The target is a MarR family winged helix-turn-helix transcriptional regulator from Clostridioides difficile. Its binding site is mostly helical, with a stretch rich in aromatic and aliphatic side chains and nearby loops bearing polar and basic ones. Every structure and binding effect described here is computed, and none has been measured.

Target sequence: MNSNSEEKLNDVFLQLMRIYFIRTHFYFDKLGLYHGQPQILFSLKMKDGQSQKELADKRKVKASTTTVMIKRMEKAGLVERKQDEKDQRVSRIFLTDKGLEICNKVEEFNKELERDFF

Starting binder sequence: PPSFFSLKFAAFILRVLGSDDREVLERFSEVMPKIDEKLFAEIDEVEAESDEDDDDDEDLFERLFEIFMRHAKKLAPELREIIREVEEEQ

The predicted pose of the binder on its target:
Amino acid sequence: MNSNSEEKLNDVFLQLMRIYFIRTHFYFDKLGLYHGQPQILFSLKMKDGQSQKELADKRKVKASTTTVMIKRMEKAGLVERKQDEKDQRVSRIFLTDKGLEICNKVEEFNKELERDFF
Amino acid sequence: PPSFFSLKFAAFILRVLGSDDREVLERFSEVMPKIDEKLFAEIDEVEAESDEDDDDDEDLFERLFEIFMRHAKKLAPELREIIREVEEEQ
């Protein structure tokens, strides 16, 4: 493959990536979702009742960032907090019915995207 | 689990760049999660810093789009290097 053909192929690839991100962003905006929230929702779908620390451990961000994300998700009704029965300083985070519904919508959207692009 | 740069995405990129070597796919699939992780870390920081009361979503969109495209631009060079390495080992 010559360098001119590689440049055209790379340009097409980046154009597809632009469309891919735009479609994802528009759909999440329609659902009222920040891009980082689905990963937290799916983590809770797999293991409900995690602490904020457990949810944050896989993320390479400031602790305050995770706190803001969870607070917003609580305000949006996607998760709820309950104090740990044995340690009042520990909050356990639970997926709500609305949060689960959003997970299912995001899963279906991702399958549609993969079918269309990949 | 949601990701931008999944295994299916890796296989797609491989085909776009003209390779279907299984060792190339395996190595690329080990790199993809690291790039995806860094991408989401940057997105999380920017979204957390944005003001919930700010109705101007255009600035947020442009910042996130730039972050996404910067990481997406890394993918083709990374794959080409893996292809070169695998070919040299054969």

The binder is a 90-residue miniprotein with three helices. Each candidate adds mutations to the working design, the best binder so far, and is compared with it.

Problem. True or false: mutating proline 2 to phenylalanine, valine 16 to leucine and leucine 79 to alanine weakens predicted binding.

Solution. False, predicted binding strengthens, and this becomes the working design. In the binder's opening loop, Pro2 lies against the target's Pro38, Gln39 and Phe42. Phe2 keeps Phe42 and a backbone hydrogen bond to Gln39, and reaches the target's Phe28 and Asn110. Position 16 in helix 1 only grazes the target, and position 79 in helix 3 makes no lasting contact. A ring among aromatic neighbors is the likeliest benefit, though no candidate isolates it.

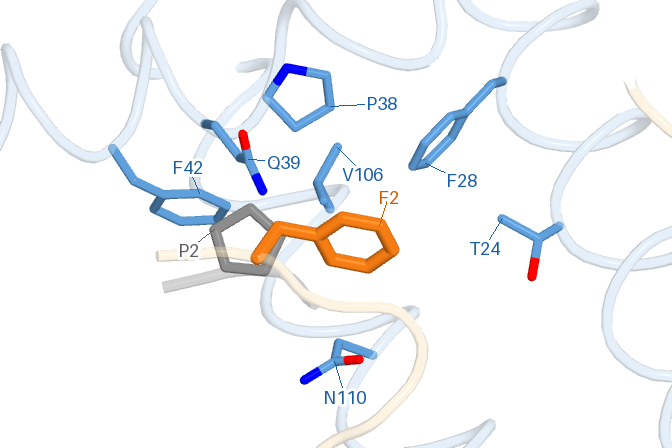
Proline 2 to phenylalanine near the target's Phe28, Gln39, Phe42 and Asn110, with the old side chain gray, the new one orange and target residues blue. Each close-up shows one of several predicted models, with close polar atoms joined by dashes; a bond that most other predictions lack is treated as absent in the text.

Problem. Does mutating proline 33 to alanine and phenylalanine 65 to leucine affect predicted binding?

Solution. It seems to: predicted binding improves, and both mutations join the working design. Position 33 in helix 2 stays off the target, while Leu65 in helix 3 meets the target's Arg18 and Phe21 just as phenylalanine does. Elsewhere, the binder's Ser6 gains a hydrogen bond to the target's Glu114. The mutated residues' contacts do not explain the gain, though alanine generally suits a helix better than proline.

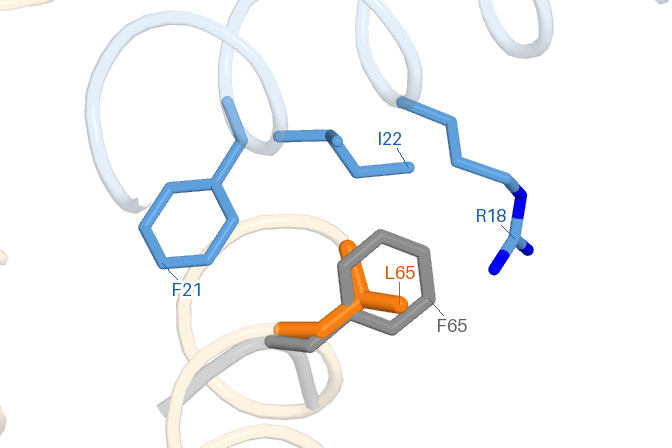
Phenylalanine 65 to leucine beside the target's Arg18, Phe21 and Ile22.

Problem. Judge the candidate with phenylalanine 40 to isoleucine, isoleucine 43 to leucine and arginine 80 to isoleucine: does predicted binding drop?

Solution. Yes, it drops sharply, so the working design stands. In helix 2, Phe40 rests on the target's His35, Gly36 and Gln39, which Ile40 merely brushes. Position 43 keeps its contact with His35. In helix 3, Arg80 forms a salt bridge with the target's Glu6, which uncharged Ile80 exchanges for packing on Leu9 and Asn10.

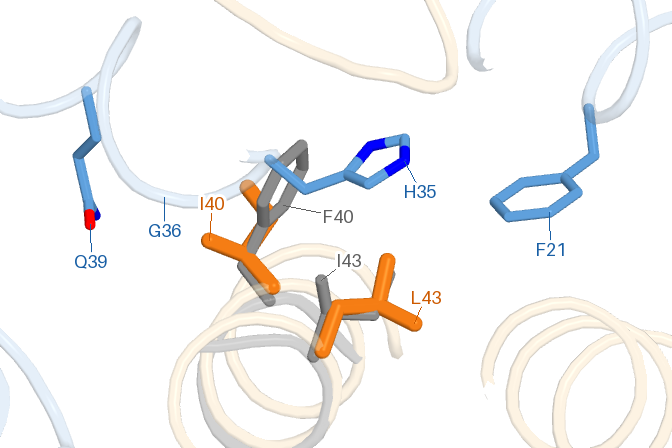
Phenylalanine 40 to isoleucine and isoleucine 43 to leucine near the target's His35, Gly36 and Gln39.

Problem. True or false: isoleucine 43 to leucine and arginine 80 to isoleucine, with Phe40 retained, weaken predicted binding.

Solution. True, it is predicted to be much weaker, and the pair is discarded. The mutation at position 40 is therefore not needed for a large loss. Leu43 again meets the target's His35, and Ile80 again gives up Glu6. The missing salt bridge is a plausible cause, but altered branching at position 43 could also matter.

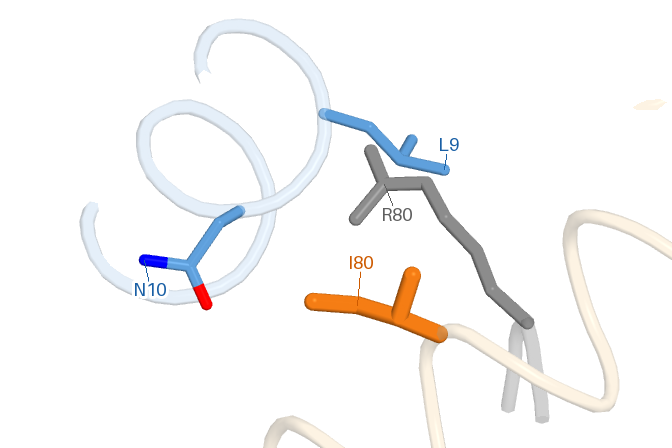
Arginine 80 to isoleucine near the target's Leu9 and Asn10, with the old binder overlaid on the new pose.

Problem. Do leucine 16 to isoleucine and glutamate 37 to glutamine affect predicted binding?

Solution. They do not appear to, and the working design is unchanged. Leu16 skims the target's Leu9 and Phe13, and Ile16 skims only Leu9. In helix 2, Gln37 lies against the target's Lys60 as glutamate does, suggesting that this contact needs no negative charge.

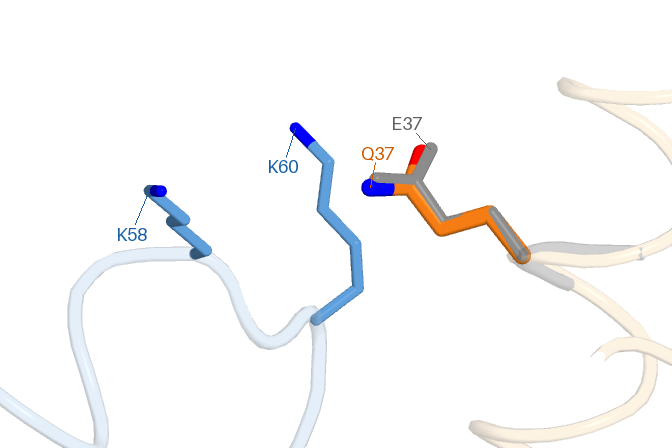
Glutamate 37 to glutamine beside the target's Lys58 and Lys60.

Problem. Judge isoleucine 43 to valine with leucine 64 to phenylalanine: does predicted binding fall?

Solution. Yes, it falls, and neither mutation is kept. Val43 still touches the target's His35. In helix 3, Phe64 retains leucine's contact with the target's Phe21 and also reaches His35, while the binder's Glu47 loses packing and a hydrogen bond there. The added ring may intrude on a better interaction.

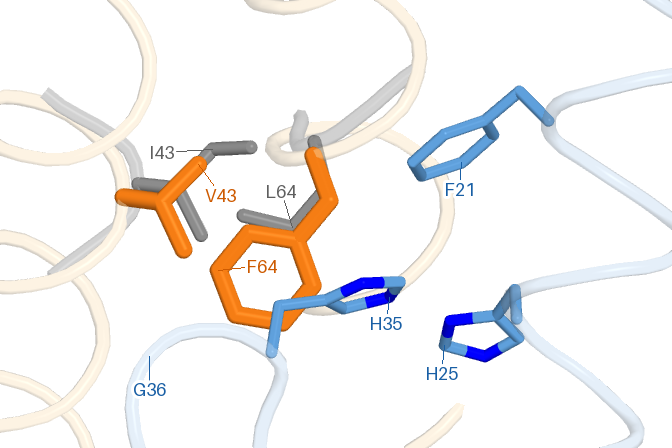
Leucine 64 to phenylalanine and isoleucine 43 to valine near the target's Phe21 and His35.

Problem. True or false: lysine 8 to aspartate with glutamate 47 to histidine lowers predicted affinity.

Solution. True, predicted affinity falls steeply, and the candidate is dropped. Lys8 in helix 1 forms a salt bridge with the target's Glu114, whereas Asp8 puts two negative charges together. Glu47 in helix 2 hydrogen bonds to both the backbone and side chain of the target's His35. His47 loses these bonds, keeping its packing on Tyr34 and backbone bond to Arg72. Either change could be costly.

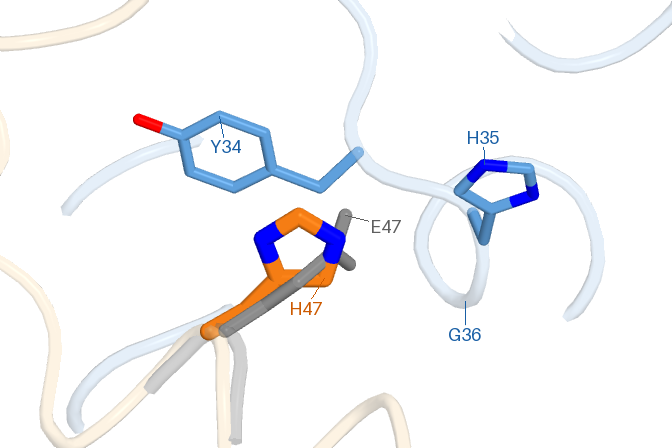
Glutamate 47 to histidine beside the target's Tyr34, His35 and Gly36.

Problem. Do phenylalanine 40 to leucine and alanine 41 to glycine alter predicted binding?

Solution. Apparently not, so the working design stays. Leu40 only brushes the target's His35 and Gln39, and Gly41 loosens alanine's contact with the target's Lys60. Close packing at these helix 2 positions seems dispensable, although a new hydrogen bond from the binder's Asp44 to the backbone of the target's Gly36 may compensate.

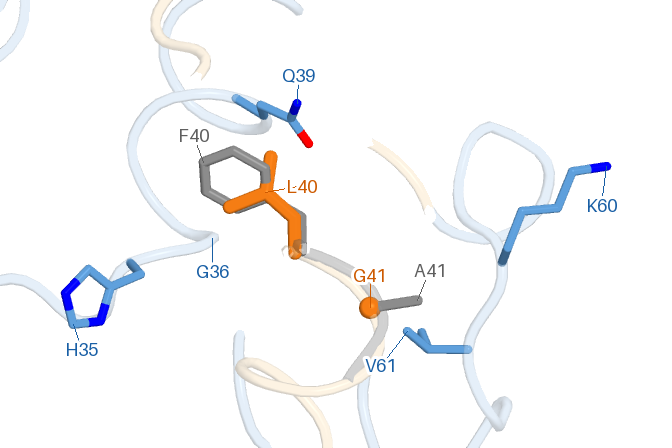
Phenylalanine 40 to leucine and alanine 41 to glycine near the target's His35, Gln39 and Lys60.

Problem. Judge aspartate 36 to serine, phenylalanine 40 to leucine and glutamate 47 to leucine: does predicted binding decline?

Solution. Yes, it declines, and the candidate is set aside. Ser36 loses aspartate's faint contact with the target's Gln39, and Leu40 packs only on Gln39. Leu47 still meets the target's Tyr34, but its hydrocarbon side chain cannot hydrogen bond to His35. Since Leu40 is tolerated in the previous candidate, position 47 is the stronger suspect.

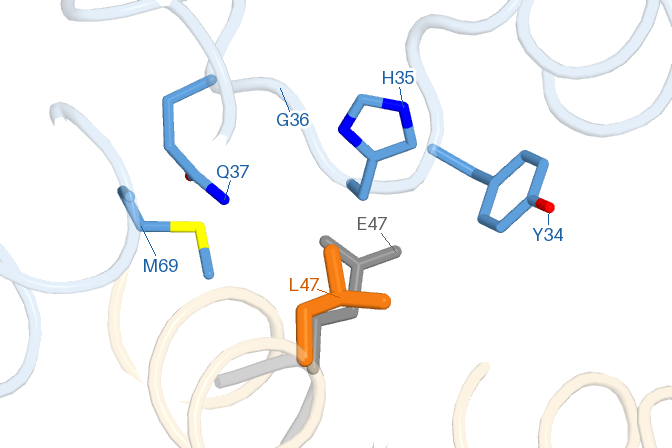
Glutamate 47 to leucine near the target's Tyr34, His35 and Gly36.

Problem. True or false: leucine 16 to tyrosine with leucine 65 to tryptophan weakens modelled binding.

Solution. True, modelled binding is far weaker, and neither is adopted. Tyr16 turns a glancing contact into packing on the target's Leu9 and a hydrogen bond to its backbone. Trp65 keeps leucine's partners, the target's Arg18 and Phe21. The binder's Phe2 loses its bond to the target's Gln39, but the contacts hardly explain so large a loss. The bulkier rings may fit poorly.

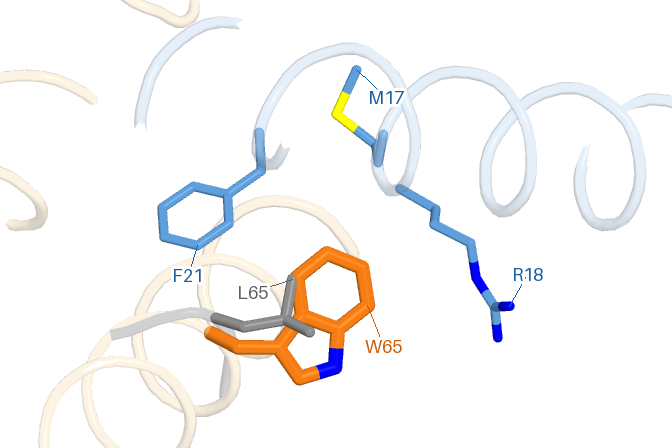
Leucine 65 to tryptophan beside the target's Met17, Arg18 and Phe21.

Problem. Do phenylalanine 4 to valine, phenylalanine 40 to leucine and glutamate 47 to alanine affect predicted binding?

Solution. They seem to: predicted binding weakens greatly, and they are discarded. In the opening loop, Phe4 nestles against the target's Tyr20, Phe21 and Thr24, with a backbone hydrogen bond to Tyr20. Val4 loses all this and just grazes Asn110. Leu40 keeps only the target's Gln39, and Ala47 abandons Tyr34, His35 and Arg72 for a light touch on Val68. The small side chains at positions 4 and 47 probably leave both patches unsupported.

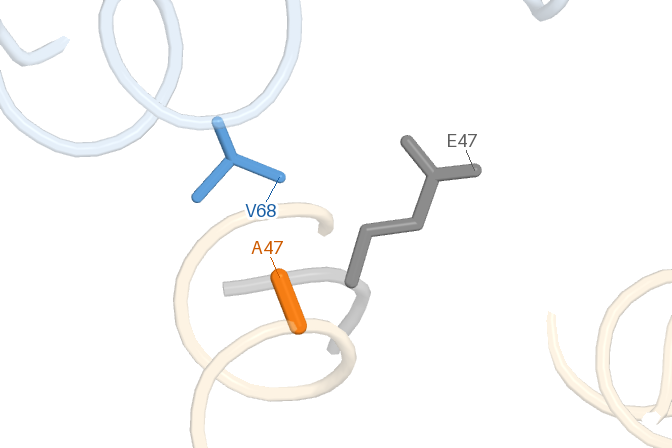
Glutamate 47 to alanine near the target's Val68, with the old binder overlaid on the new pose.

Problem. Judge glutamate 49 to tyrosine, glutamate 52 to isoleucine and leucine 65 to lysine: does predicted binding drop?

Solution. Yes, by a wide margin, so the working design remains. Position 49 in helix 2 goes from no lasting contact to skimming the target's Lys62, Ser64 and Thr65. In the following loop, Glu52 forms salt bridges with the target's Arg72 and Lys75, which Ile52 trades for packing on Tyr34. Lys65 keeps the target's Phe21 but leaves Arg18, whose charge could repel it. Both charge changes plausibly hurt.

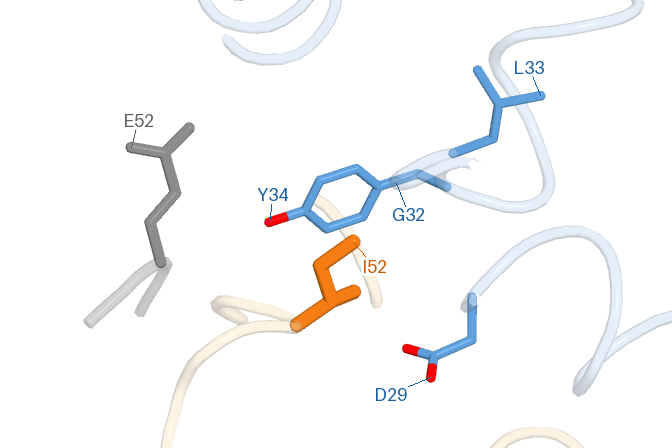
Glutamate 52 to isoleucine near the target's Leu33 and Tyr34, with the old binder overlaid on the new pose.

Problem. True or false: glutamate 47 to lysine with lysine 73 to isoleucine reduces predicted affinity.

Solution. True, the predicted loss is large, and the candidate is rejected. Lys47 keeps the target's Tyr34 and Arg72 but loses the hydrogen bonds to His35. In helix 3, Ile73 rests on the target's Leu14 as lysine does. The binder also shifts position, perhaps because lysine cannot replace glutamate as a hydrogen bond acceptor.

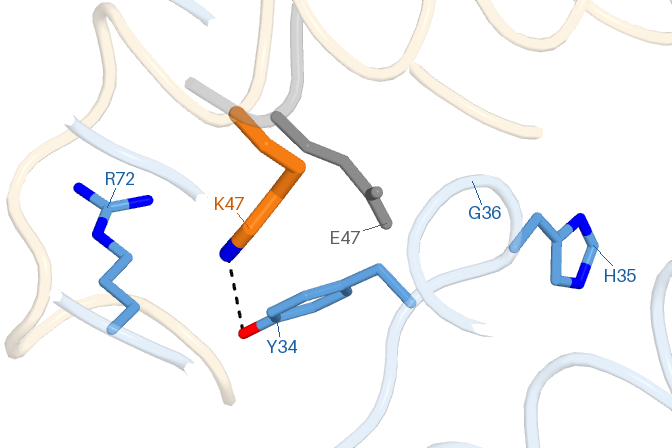
Glutamate 47 to lysine near the target's Tyr34, His35 and Arg72.

Problem. Do phenylalanine 9 to alanine and alanine 48 to isoleucine change predicted binding?

Solution. They appear to: predicted binding weakens, and neither is retained. Phe9 in helix 1 contacts the target's Phe13, Met17, Tyr20 and Phe118, while Ala9 reaches only Tyr20. In helix 2, Ile48 keeps the target's Thr65 and Val68, adding Met69 and a backbone bond to Arg72. These additions apparently fail to offset the vacated hydrophobic patch, or themselves disturb helix 2.

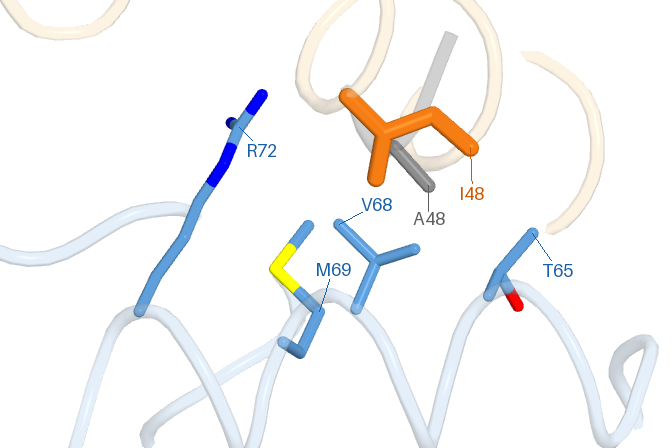
Alanine 48 to isoleucine beside the target's Thr65, Val68, Met69 and Arg72.

Problem. Judge lysine 8 to methionine, alanine 41 to threonine and leucine 64 to methionine: does predicted binding fall?

Solution. Yes, it falls heavily, and the working design stands. Met8 lies against the target's Asn110 and Glu114 but cannot form lysine's salt bridge. Thr41 leaves the target's Lys60 for Val61 and a hydrogen bond to the backbone of Arg59. Met64 adds the target's His35 to Phe21, and the binder shifts. Losing the charge pair or crowding His35 would each fit earlier results.

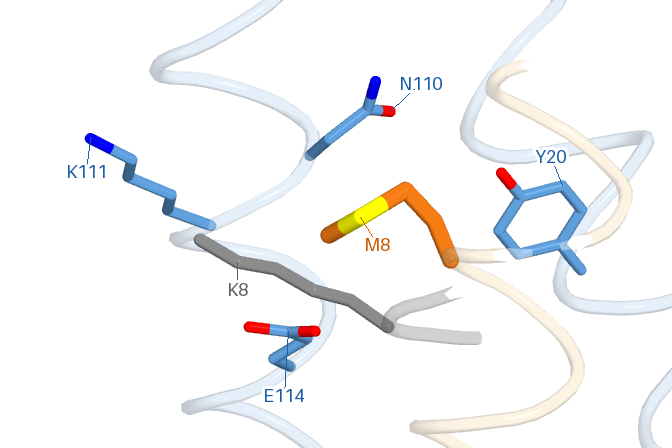
Lysine 8 to methionine near the target's Asn110 and Glu114, with the old binder overlaid on the new pose.

Problem. True or false: isoleucine 13 to methionine, phenylalanine 40 to lysine and alanine 41 to leucine weaken predicted binding.

Solution. False; predicted binding barely moves, and the working design is kept. Met13 in helix 1 preserves isoleucine's contact with the target's Phe13. Lys40 makes no lasting contact, while Leu41 spans the target's Lys60 and Val61. The ring at position 40 again seems optional, though a new salt bridge from the binder's Glu37 to that Lys60 may help.

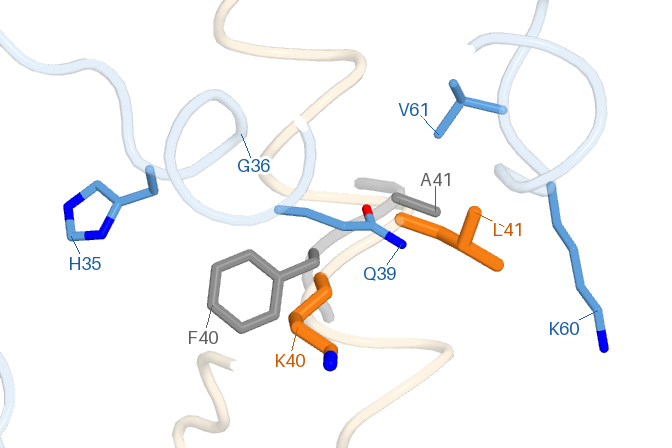
Alanine 41 to leucine and phenylalanine 40 to lysine near the target's His35, Gln39, Lys60 and Val61.

Problem. Do glutamate 47 to phenylalanine and alanine 72 to glutamine affect predicted binding?

Solution. They seem to: the prediction is far worse, and the pair is dropped. The complex is too uncertain for new contacts to be read. Phenylalanine cannot make Glu47's side-chain hydrogen bonds to the target's His35, and glutamine may be too large where Ala72 in helix 3 meets the target's Met17, but both explanations are tentative.

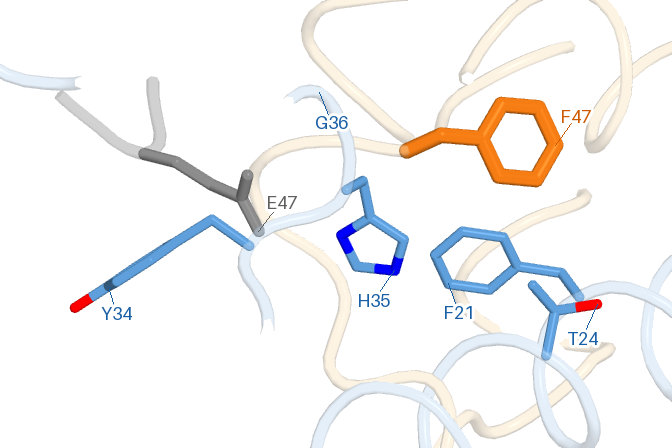
Glutamate 47 to phenylalanine near the target's Tyr34 and His35, with the candidate overlaid on the earlier design's pose.

Problem. Judge phenylalanine 61 to glutamine, phenylalanine 68 to methionine and lysine 73 to isoleucine: does predicted binding drop?

Solution. Yes, it drops sharply, and none is carried forward. Phe61 covers the target's Phe21, Ile22 and His25, but polar Gln61 keeps only His25. Met68 retains the target's Met17 and Phe21 while losing Tyr20, and Ile73 still meets Leu14. Removing these helix 3 rings probably thins the hydrophobic center of the interface.

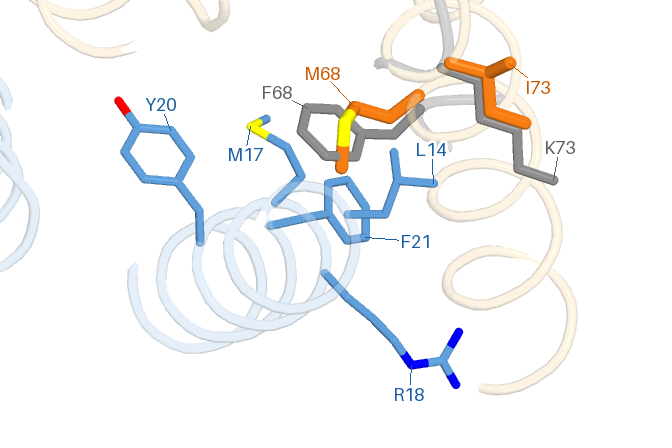
Phenylalanine 68 to methionine and lysine 73 to isoleucine near the target's Leu14, Met17, Tyr20 and Phe21.

Problem. True or false: alanine 41 to tyrosine with glutamate 45 to serine weakens predicted binding.

Solution. False; it is predicted to hold about steady, leaving the working design in place. Glu45 in helix 2 hydrogen bonds to the target's Thr65 and the backbone of Lys62, residues that Ser45 only grazes. Tyr41 moves from the target's Lys60 to Val61 and Lys62, possibly replacing some of the lost contact.

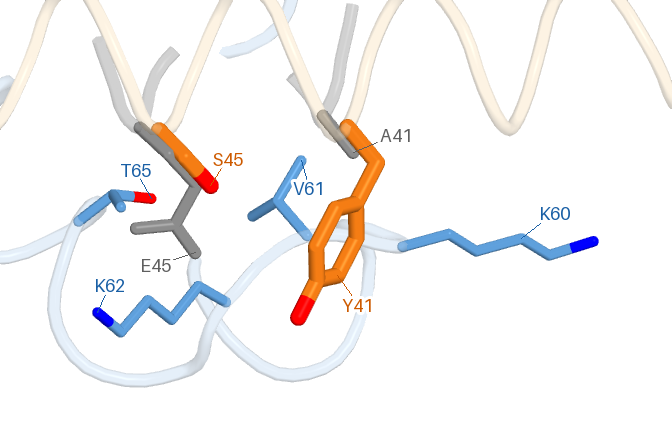
Glutamate 45 to serine and alanine 41 to tyrosine beside the target's Lys60, Val61, Lys62 and Thr65.

The best design overall is the second candidate, which is predicted to bind better than the start. It carries proline 2 to phenylalanine, valine 16 to leucine, proline 33 to alanine, phenylalanine 65 to leucine and leucine 79 to alanine, and its interface is modelled with confidence.

Final binder sequence: PFSFFSLKFAAFILRLLGSDDREVLERFSEVMAKIDEKLFAEIDEVEAESDEDDDDDEDLFERLLEIFMRHAKKLAPEAREIIREVEEEQ

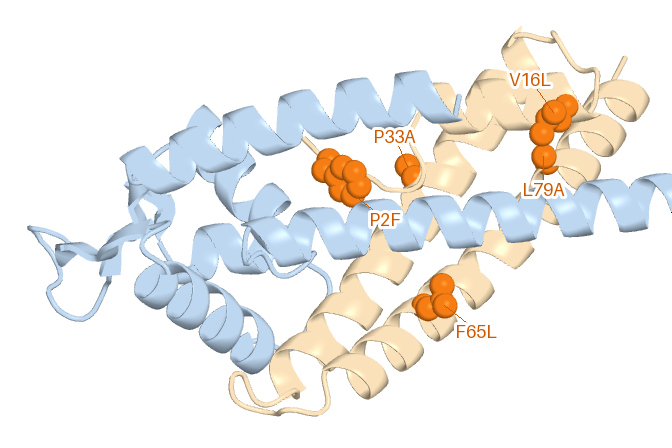
The whole final complex, with the target pale blue, the binder pale orange and side chains that differ from the start as orange spheres.

Because the mutations come in groups, preferences at single positions are inferences. The predictions favor aromatic side chains at binder positions 4, 9, 61 and 68, covering the target's hydrophobic surface around Phe13, Met17, Tyr20 and Phe21. They also favor phenylalanine at position 2, by the target's Phe28, and leucine at 65, by its Arg18 and Phe21.

Around that core, they favor matched polar partners: the binder's Glu47 for the target's His35, Lys8 for its Glu114, Glu52 for its Arg72 and Lys75, and Arg80 for its Glu6. Every candidate that replaces Glu47 fares worse. Binder positions 13, 37, 40, 41 and 45 appear more forgiving. The predictions disfavor shrinking the core rings, removing or reversing paired charges, and adding bulk at binder positions 16, 48, 64, 65 or 72 beyond what the final design holds, even where it brings new contacts.